User: The target is a NUMOD4 motif-containing HNH endonuclease from Lactobacillaceae, possibly just one domain, and the binder is a nanobody.

Target: MIEQWKNITGFAGRYQVSSFGRVRSLDMFVNGKVRHGKILTNRSRSDGYQDVLLSYNGKQYRQKVHRLVAQAFVVNPDGLKEVNHKDEDKTNNAVENLEWCTRKYNNAYHGLLSRREPSVNIRVKALFNDKQK

Starting nanobody: QVQLQESGGGLVQPGGSLRLSCAASGDVPSISSVGWYRQSPGKQRELVATITSTGSTYHVYSVKGRFTISRENAKNAWYLQMNSLKPEDTGVYYCHAHTWYEEESWGQGTQVTVSS

Modelled complex:
Amino acid sequence: MIEQWKNITGFAGRYQVSSFGRVRSLDMFVNGKVRHGKILTNRSRSDGYQDVLLSYNGKQYRQKVHRLVAQAFVVNPDGLKEVNHKDEDKTNNAVENLEWCTRKYNNAYHGLLSRREPSVNIRVKALFNDKQK
Amino acid sequence: QVQLQESGGGLVQPGGSLRLSCAASGDVPSISSVGWYRQSPGKQRELVATITSTGSTYHVYSVKGRFTISRENAKNAWYLQMNSLKPEDTGVYYCHAHTWYEEESWGQGTQVTVSS
């Protein structure tokens, strides 16, 4: 797979997120000097999700990486509010592992059933069709 | 690791033009920006122009309007178009790359001589 990069909205083109779940800052010109861009460190949270620290207008914003990836790369025609990790690994933020879903679906997928074997997750998906995700 | 190879230098009369090329190989997707630097005899290496991954450019005052940095993604190549050349532009021109991992690579340099 070829890693693709897209701008993160709301940060004036200063940051991009990749289809592999990486986040980078872009180069900036400041007083005739180049401030070089770089890959940012994804920080693991106590709830298992990863976030990054982005800056805009002198303020810092923590942004969850899986949401950045889904917003950039996963179509959301139904306006669903949550993003599910299909393999239940919250550190795997590759686009293929992400889907938009409802809170009800996400809780059923991860909360009450997340410690079960993969066949149980297949049964959770069978209880919901694509429109109910 | 990124390797850079420059070409296009040479001897040219004042007012003439040259186009420098920088071909990249190795981990080219890791490159975040490319710049051209030059070094005149007895002087330190100085920045000439930079192009970012988004295509934004910066040119130092002494070359603004005369030199243009550009890139060609399909060929993993960067260029410095040098017009209206002056004797003070004489020097060794180096291609330089930064990576998203805060690493740097330099080319071998190519000589540009502007003389009658």

How does it sit?

Advisor: All structures and binding outcomes here are predictions from modelling, not measurements. Numbering is sequential along each chain, not by an antibody scheme.

In CDR1, the binder's S33 hydrogen-bonds to target D27 and H36. In CDR2, T50, T52 and Y58 gather around target F29. In CDR3, H98 meets target H36, W100 lies across a patch running from R24 to I39, Y101 reaches R22, and E102 rests against K38.

User: The first trial is S53P in CDR2, where the serine only grazes target L26. What happens?

Advisor: Predicted affinity is lower, and the binder has no reliable placement. Proline restricts the backbone and removes its amide hydrogen, which may distort the loop. The starting design remains the parent sequence.

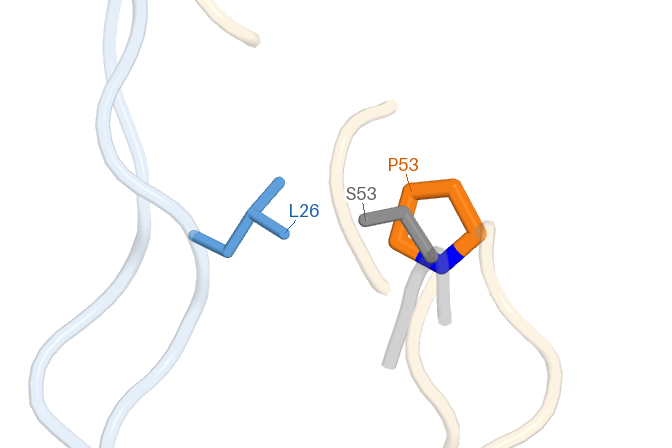
S53P beside target L26, with the old side chain gray, the new one orange and target residues blue. Here and below, any dashes link polar atoms that lie close in one sampled model; the description keeps to bonds found in a majority of the models.

User: What about T52R? That CDR2 threonine lies against target D27 and F29.

Advisor: It is expected to hurt badly, leaving the binding arrangement uncertain. Arginine could in principle pair with D27, but a long, charged side chain probably sits poorly beside the F29 ring.

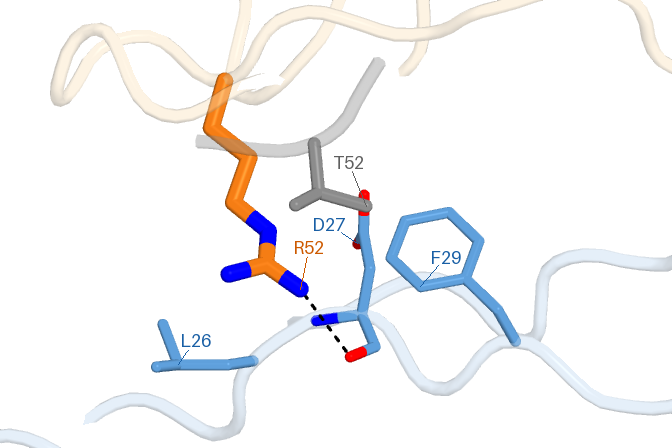
T52R with target L26, D27 and F29.

User: In CDR1, S32 brushes target D27 and G37. How does S32T fare?

Advisor: It ranks far worse, with no dependable pose. Threonine adds only a methyl group, but branching so near the backbone may crowd this spot or bend the loop.

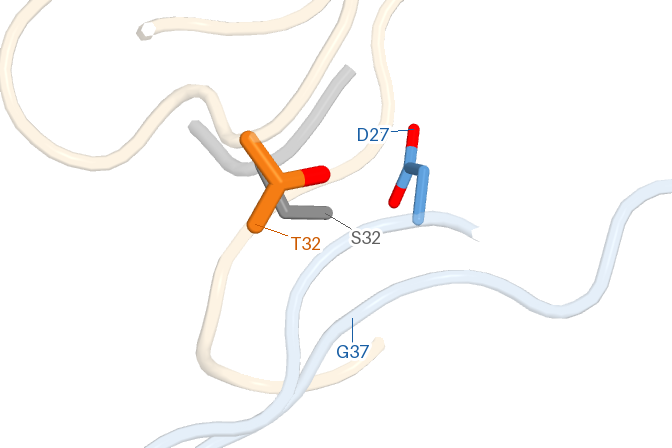
S32T with target D27 and G37.

User: And S56N, at a CDR2 serine in faint contact with target F29?

Advisor: It is predicted to be tolerated, ranking about the same. Asparagine touches F29 just as lightly, so the exchange of small polar groups seems to matter little. The parent sequence keeps serine.

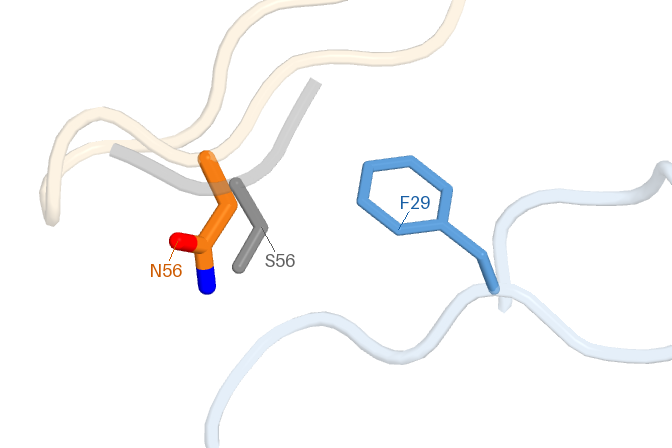
S56N beside target F29.

User: Y101 in CDR3 hydrogen-bonds to target R22 and leans on I39. What does Y101N do?

Advisor: The variant is expected to be a much weaker binder, and its position is unresolved. Asparagine can form hydrogen bonds, but is probably too short to reach R22 or cover I39.

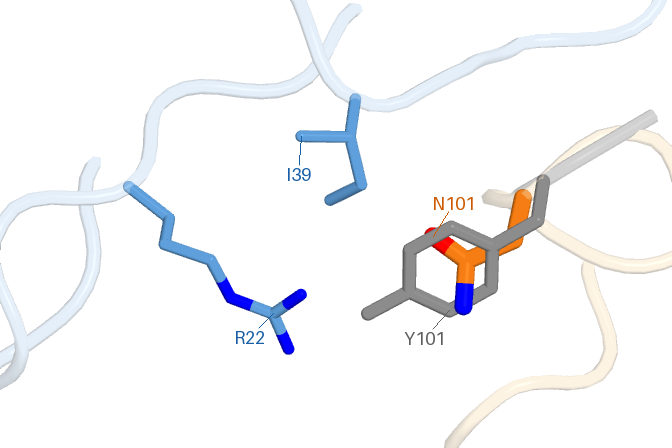
Y101N with target R22 and I39.

User: Consider Y58T with W100I. Y58 contacts target F29 and G32. W100 covers target R24, L26, G37, K38 and I39, and its backbone hydrogen-bonds to that of I39.

Advisor: Together they are predicted to be very damaging, and no convincing complex emerges. Both trade a broad ring for a small branched side chain, plausibly losing contact surface, though their effects cannot be separated.

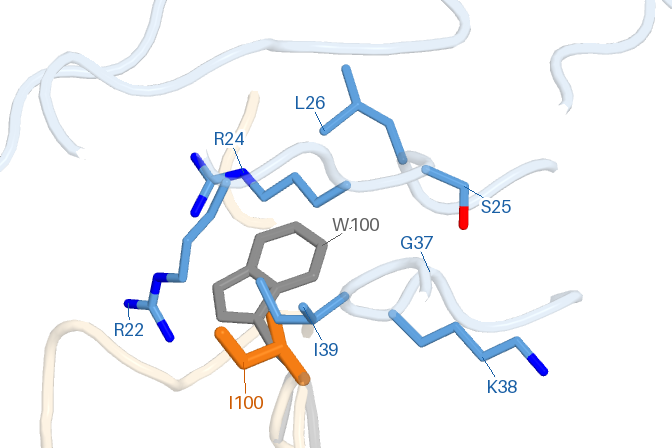
W100I, laid onto the parent's pose, with target R22, R24, S25, L26, G37, K38 and I39.

User: What if S56N, at the edge of target F29, comes with Y101F, at the tyrosine touching R22 and I39?

Advisor: Predicted affinity is far lower, and the pose is in doubt. Since S56N alone is neutral, Y101F is the likelier cause. Phenylalanine keeps the ring but lacks the hydroxyl, suggesting that the bond to R22 matters.

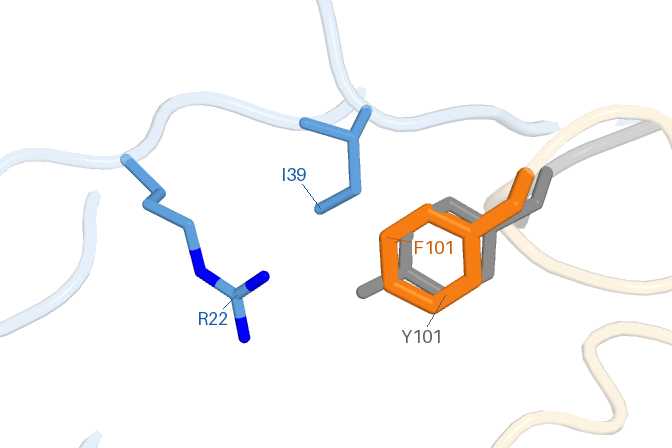
Y101F with target R22 and I39.

User: How about T99L with Y101M in CDR3? T99 skims target G37, while Y101 holds R22 and I39.

Advisor: This pair ranks much worse, without a settled placement. Methionine cannot reproduce tyrosine's hydrogen bond, although leucine at 99 may share the blame.

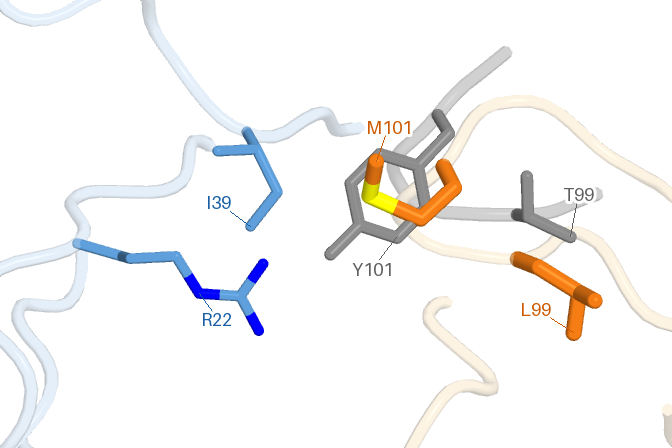
Y101M and T99L with target R22 and I39.

User: W100E replaces the tryptophan lying among target R24, L26, G37, K38 and I39. What is the prediction?

Advisor: It is expected to hurt severely, and the binder cannot be placed with confidence. Despite the positive charges of R24 and K38, the patch seems to favor a ring against L26, I39 and the nonpolar stems of those basic residues.

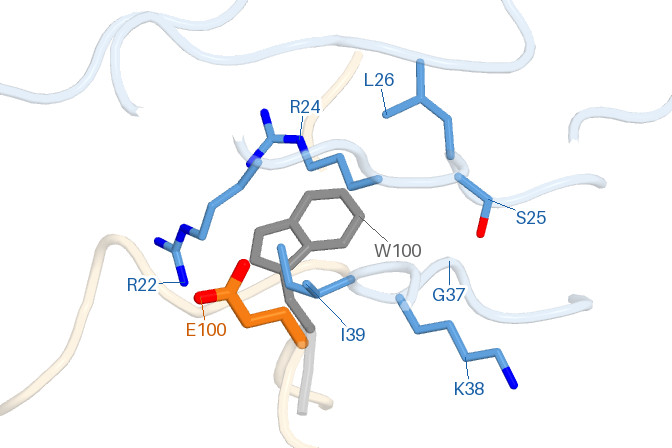
W100E, laid onto the parent's pose, with target R22, R24, S25, L26, G37, K38 and I39.

User: Take S32G with W100F. The serine lightly touches target D27 and G37, and the tryptophan covers the R24 to I39 patch.

Advisor: The pair is expected to help and becomes the parent sequence. F100 keeps tryptophan's contacts, including the backbone bond to I39, and the binder's G32 just grazes D27. Neighboring S33 now nestles against D27 but loses its hydrogen bond to H36. A smaller ring evidently suffices, and glycine may relieve crowding, but neither replacement can be credited alone.

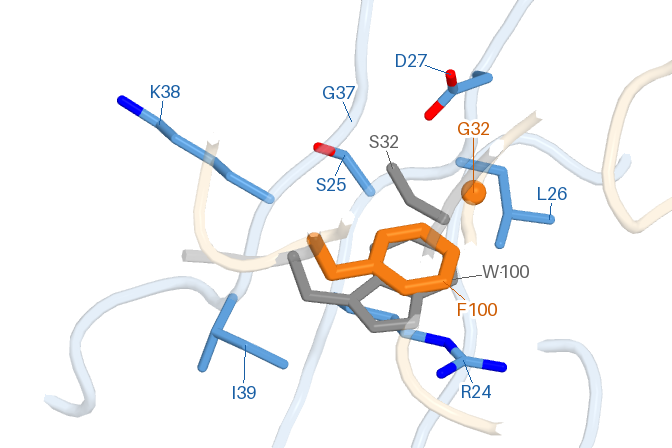
W100F and S32G with target R24, S25, L26, D27, G37, K38 and I39.

User: From that parent sequence, what about S53R with T99R? The old residues have only glancing contact with target L26 and G37, respectively.

Advisor: The result is expected to be a far weaker binder, with no trustworthy pose. Added bulk, or positive charge near a surface bearing R24 and K38, could be responsible, through either arginine or both.

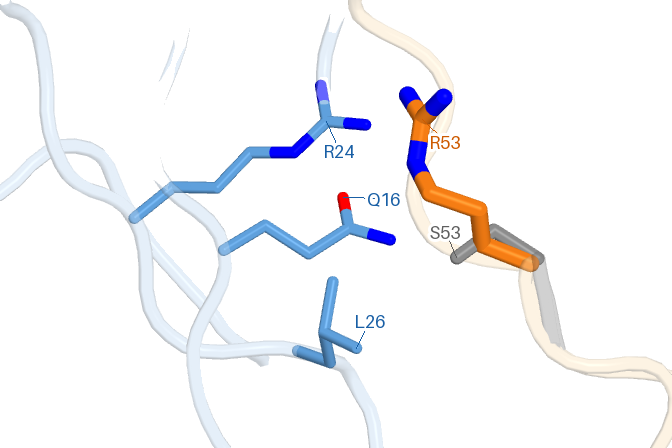
S53R, laid onto the parent's pose, with target Q16, R24 and L26.

User: And G32Y, at the binder glycine that just reaches target D27?

Advisor: It is predicted to be highly damaging, leaving the arrangement unclear. Taken with S32T, this suggests there is little room for anything larger than serine.

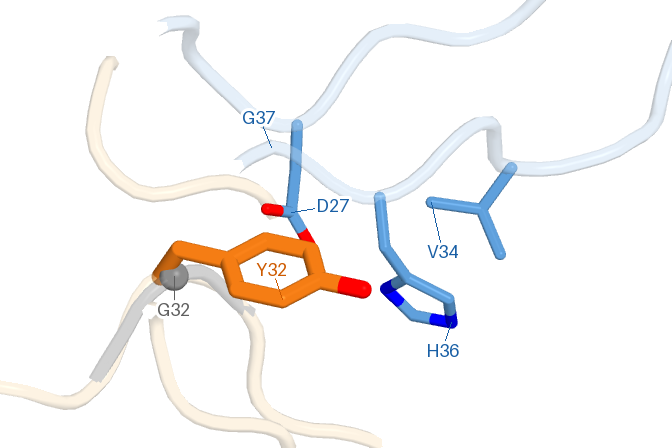
G32Y, laid onto the parent's pose, with target D27, V34, H36 and G37.

User: In the current parent sequence, Y58 rests against target F29. How does Y58H do?

Advisor: Predicted affinity is higher, so H58 is carried forward. Histidine stays against F29, also contacts the target's G32 and hydrogen-bonds to its backbone. The compact ring seems to preserve packing while putting a polar nitrogen within reach of the main chain.

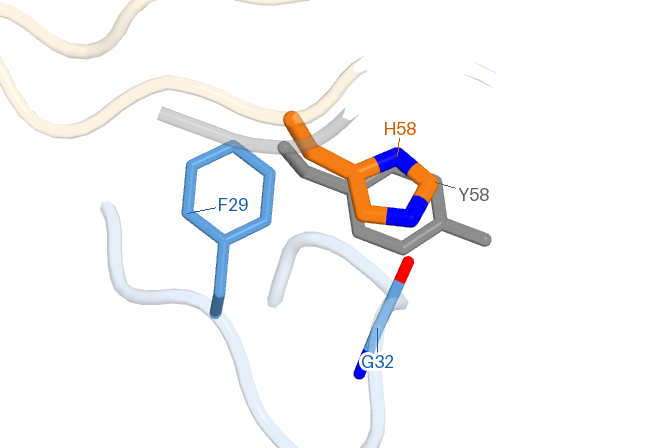
Y58H with target F29 and G32.

User: H98 in CDR3 both touches and hydrogen-bonds to target H36. What comes of H98N?

Advisor: It ranks far worse. Yet asparagine keeps both the contact and the hydrogen bond, so the contacts do not explain the drop. Histidine's ring may help shape the loop.

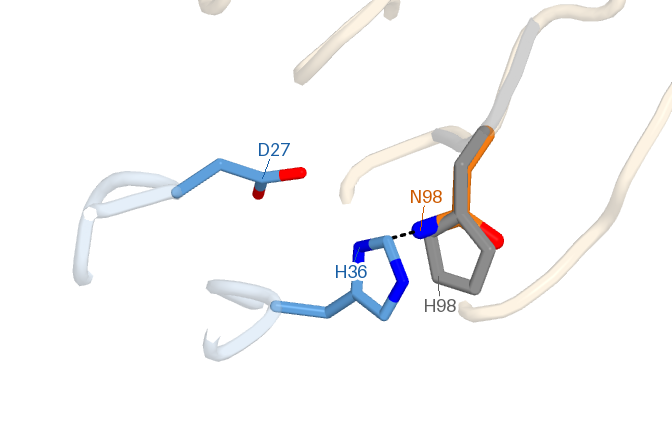
H98N with target D27 and H36.

User: What about T52F, at the threonine lying against target D27 and F29?

Advisor: It is predicted to be advantageous and joins the parent sequence. F52 spans D27, M28, F29 and V34, probably filling a largely nonpolar surface that threonine only partly covers. That suggests arginine's problem here is charge or shape rather than size alone.

Elsewhere, binder S33 gains a backbone hydrogen bond with D27, E102 meets K38, and T50 shifts from F29 to V34. Binder S56 loses touch with F29, and P29 loses a backbone hydrogen bond with R24.

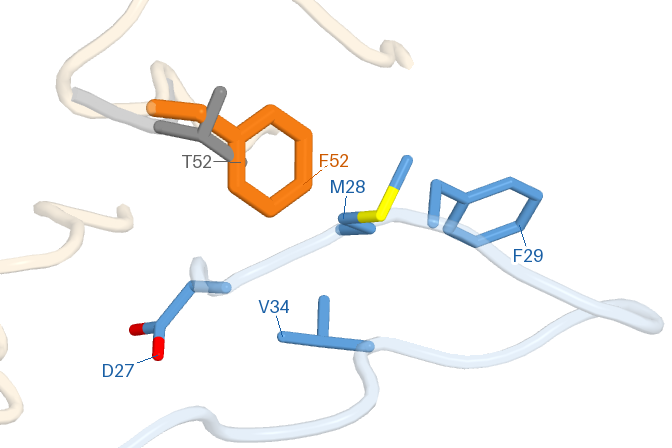
T52F with target D27, M28, F29 and V34.

User: Y101 still bonds to target R22 and lies against I39. How does Y101V fare?

Advisor: It is expected to be a weaker binder, so tyrosine stays. Valine makes no lasting contact with the target, presumably because it is short and has no polar tip.

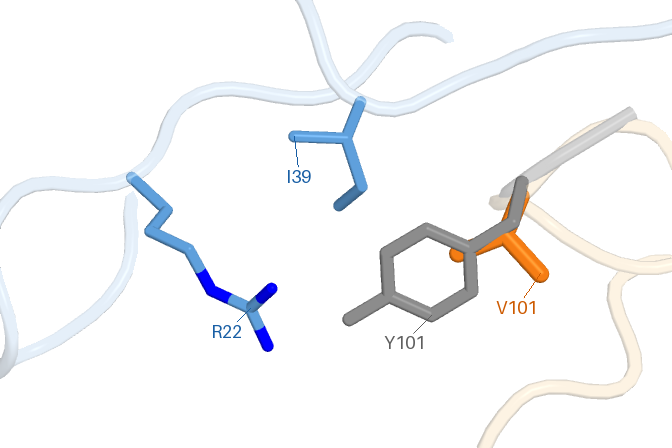
Y101V with target R22 and I39.

User: And T54Y with S56Y in CDR2? T54 brushes target L26, and S56 now has no consistent partner.

Advisor: The pair ranks better and is kept. Y54 lies against L26 and hydrogen-bonds to the backbone of D27, while Y56 settles against F29. Binder S33 regains its bond to H36 but loses the backbone bond with D27, and F100 gains contact with G37. The rings probably reach nonpolar surface that the short side chains miss, though their separate contributions are unknown.

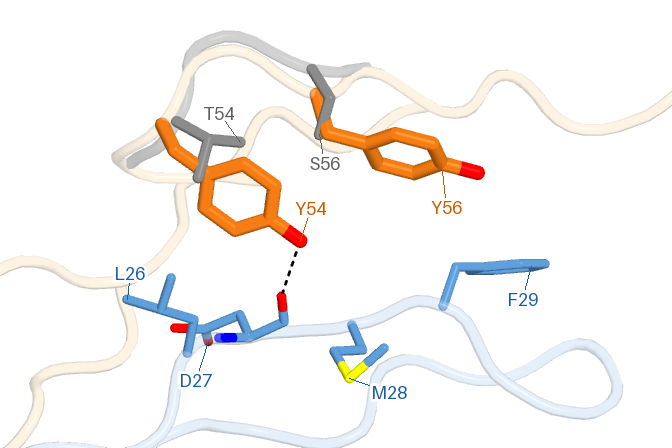
T54Y and S56Y with target L26, D27, M28 and F29.

User: Which design is best overall?

Advisor: The one just described, carrying S32G, T52F, T54Y, S56Y, Y58H and W100F. Its predicted affinity is far higher than the starting design's, and its interface is modelled with confidence.

Final sequence: QVQLQESGGGLVQPGGSLRLSCAASGDVPSIGSVGWYRQSPGKQRELVATIFSYGYTHHVYSVKGRFTISRENAKNAWYLQMNSLKPEDTGVYYCHAHTFYEEESWGQGTQVTVSS

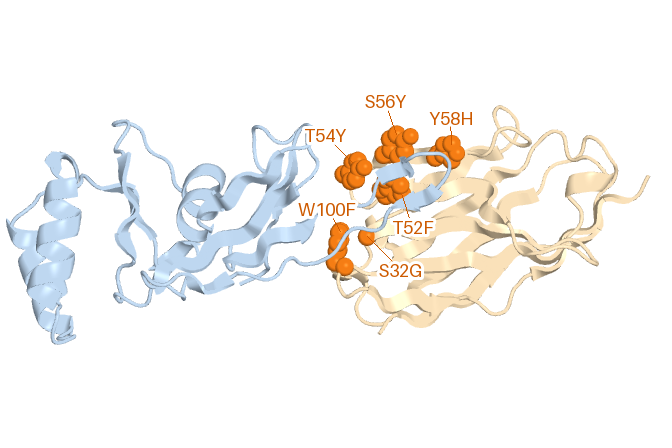
The final complex, with the target pale blue, the binder pale orange and side chains that differ from the start as orange spheres.

User: What does this target want from a binder?

Advisor: The predictions favor aromatic side chains on two neighboring surfaces. Along target L26 to V34, CDR2 supplies F52 across D27, M28, F29 and V34, Y54 against L26 and the D27 backbone, and Y56 and H58 against F29. H58's bond to the target's G32 does not persist in the final model.

On the other surface, CDR3 does best with phenylalanine at 100, covering R24, L26 and G37 to I39 while pairing its backbone with I39. Position 101 favors tyrosine, whose ring and hydroxyl together suit I39 and R22. Histidine is preferred at 98 against H36, and E102 lies against K38. In CDR1, a very small residue at 32 accompanies S33, which hydrogen-bonds to D27 and H36.

The predictions argue against branching or bulk at 32, arginine at 52, proline at 53, asparagine at 98, glutamate at 100 and every tested substitute for Y101. Arginines at 53 and 99 are disfavored as a pair, as is the loss of both rings at 58 and 100. Near this target's charged residues, an opposite charge appears to be a poor substitute for a well-fitting ring.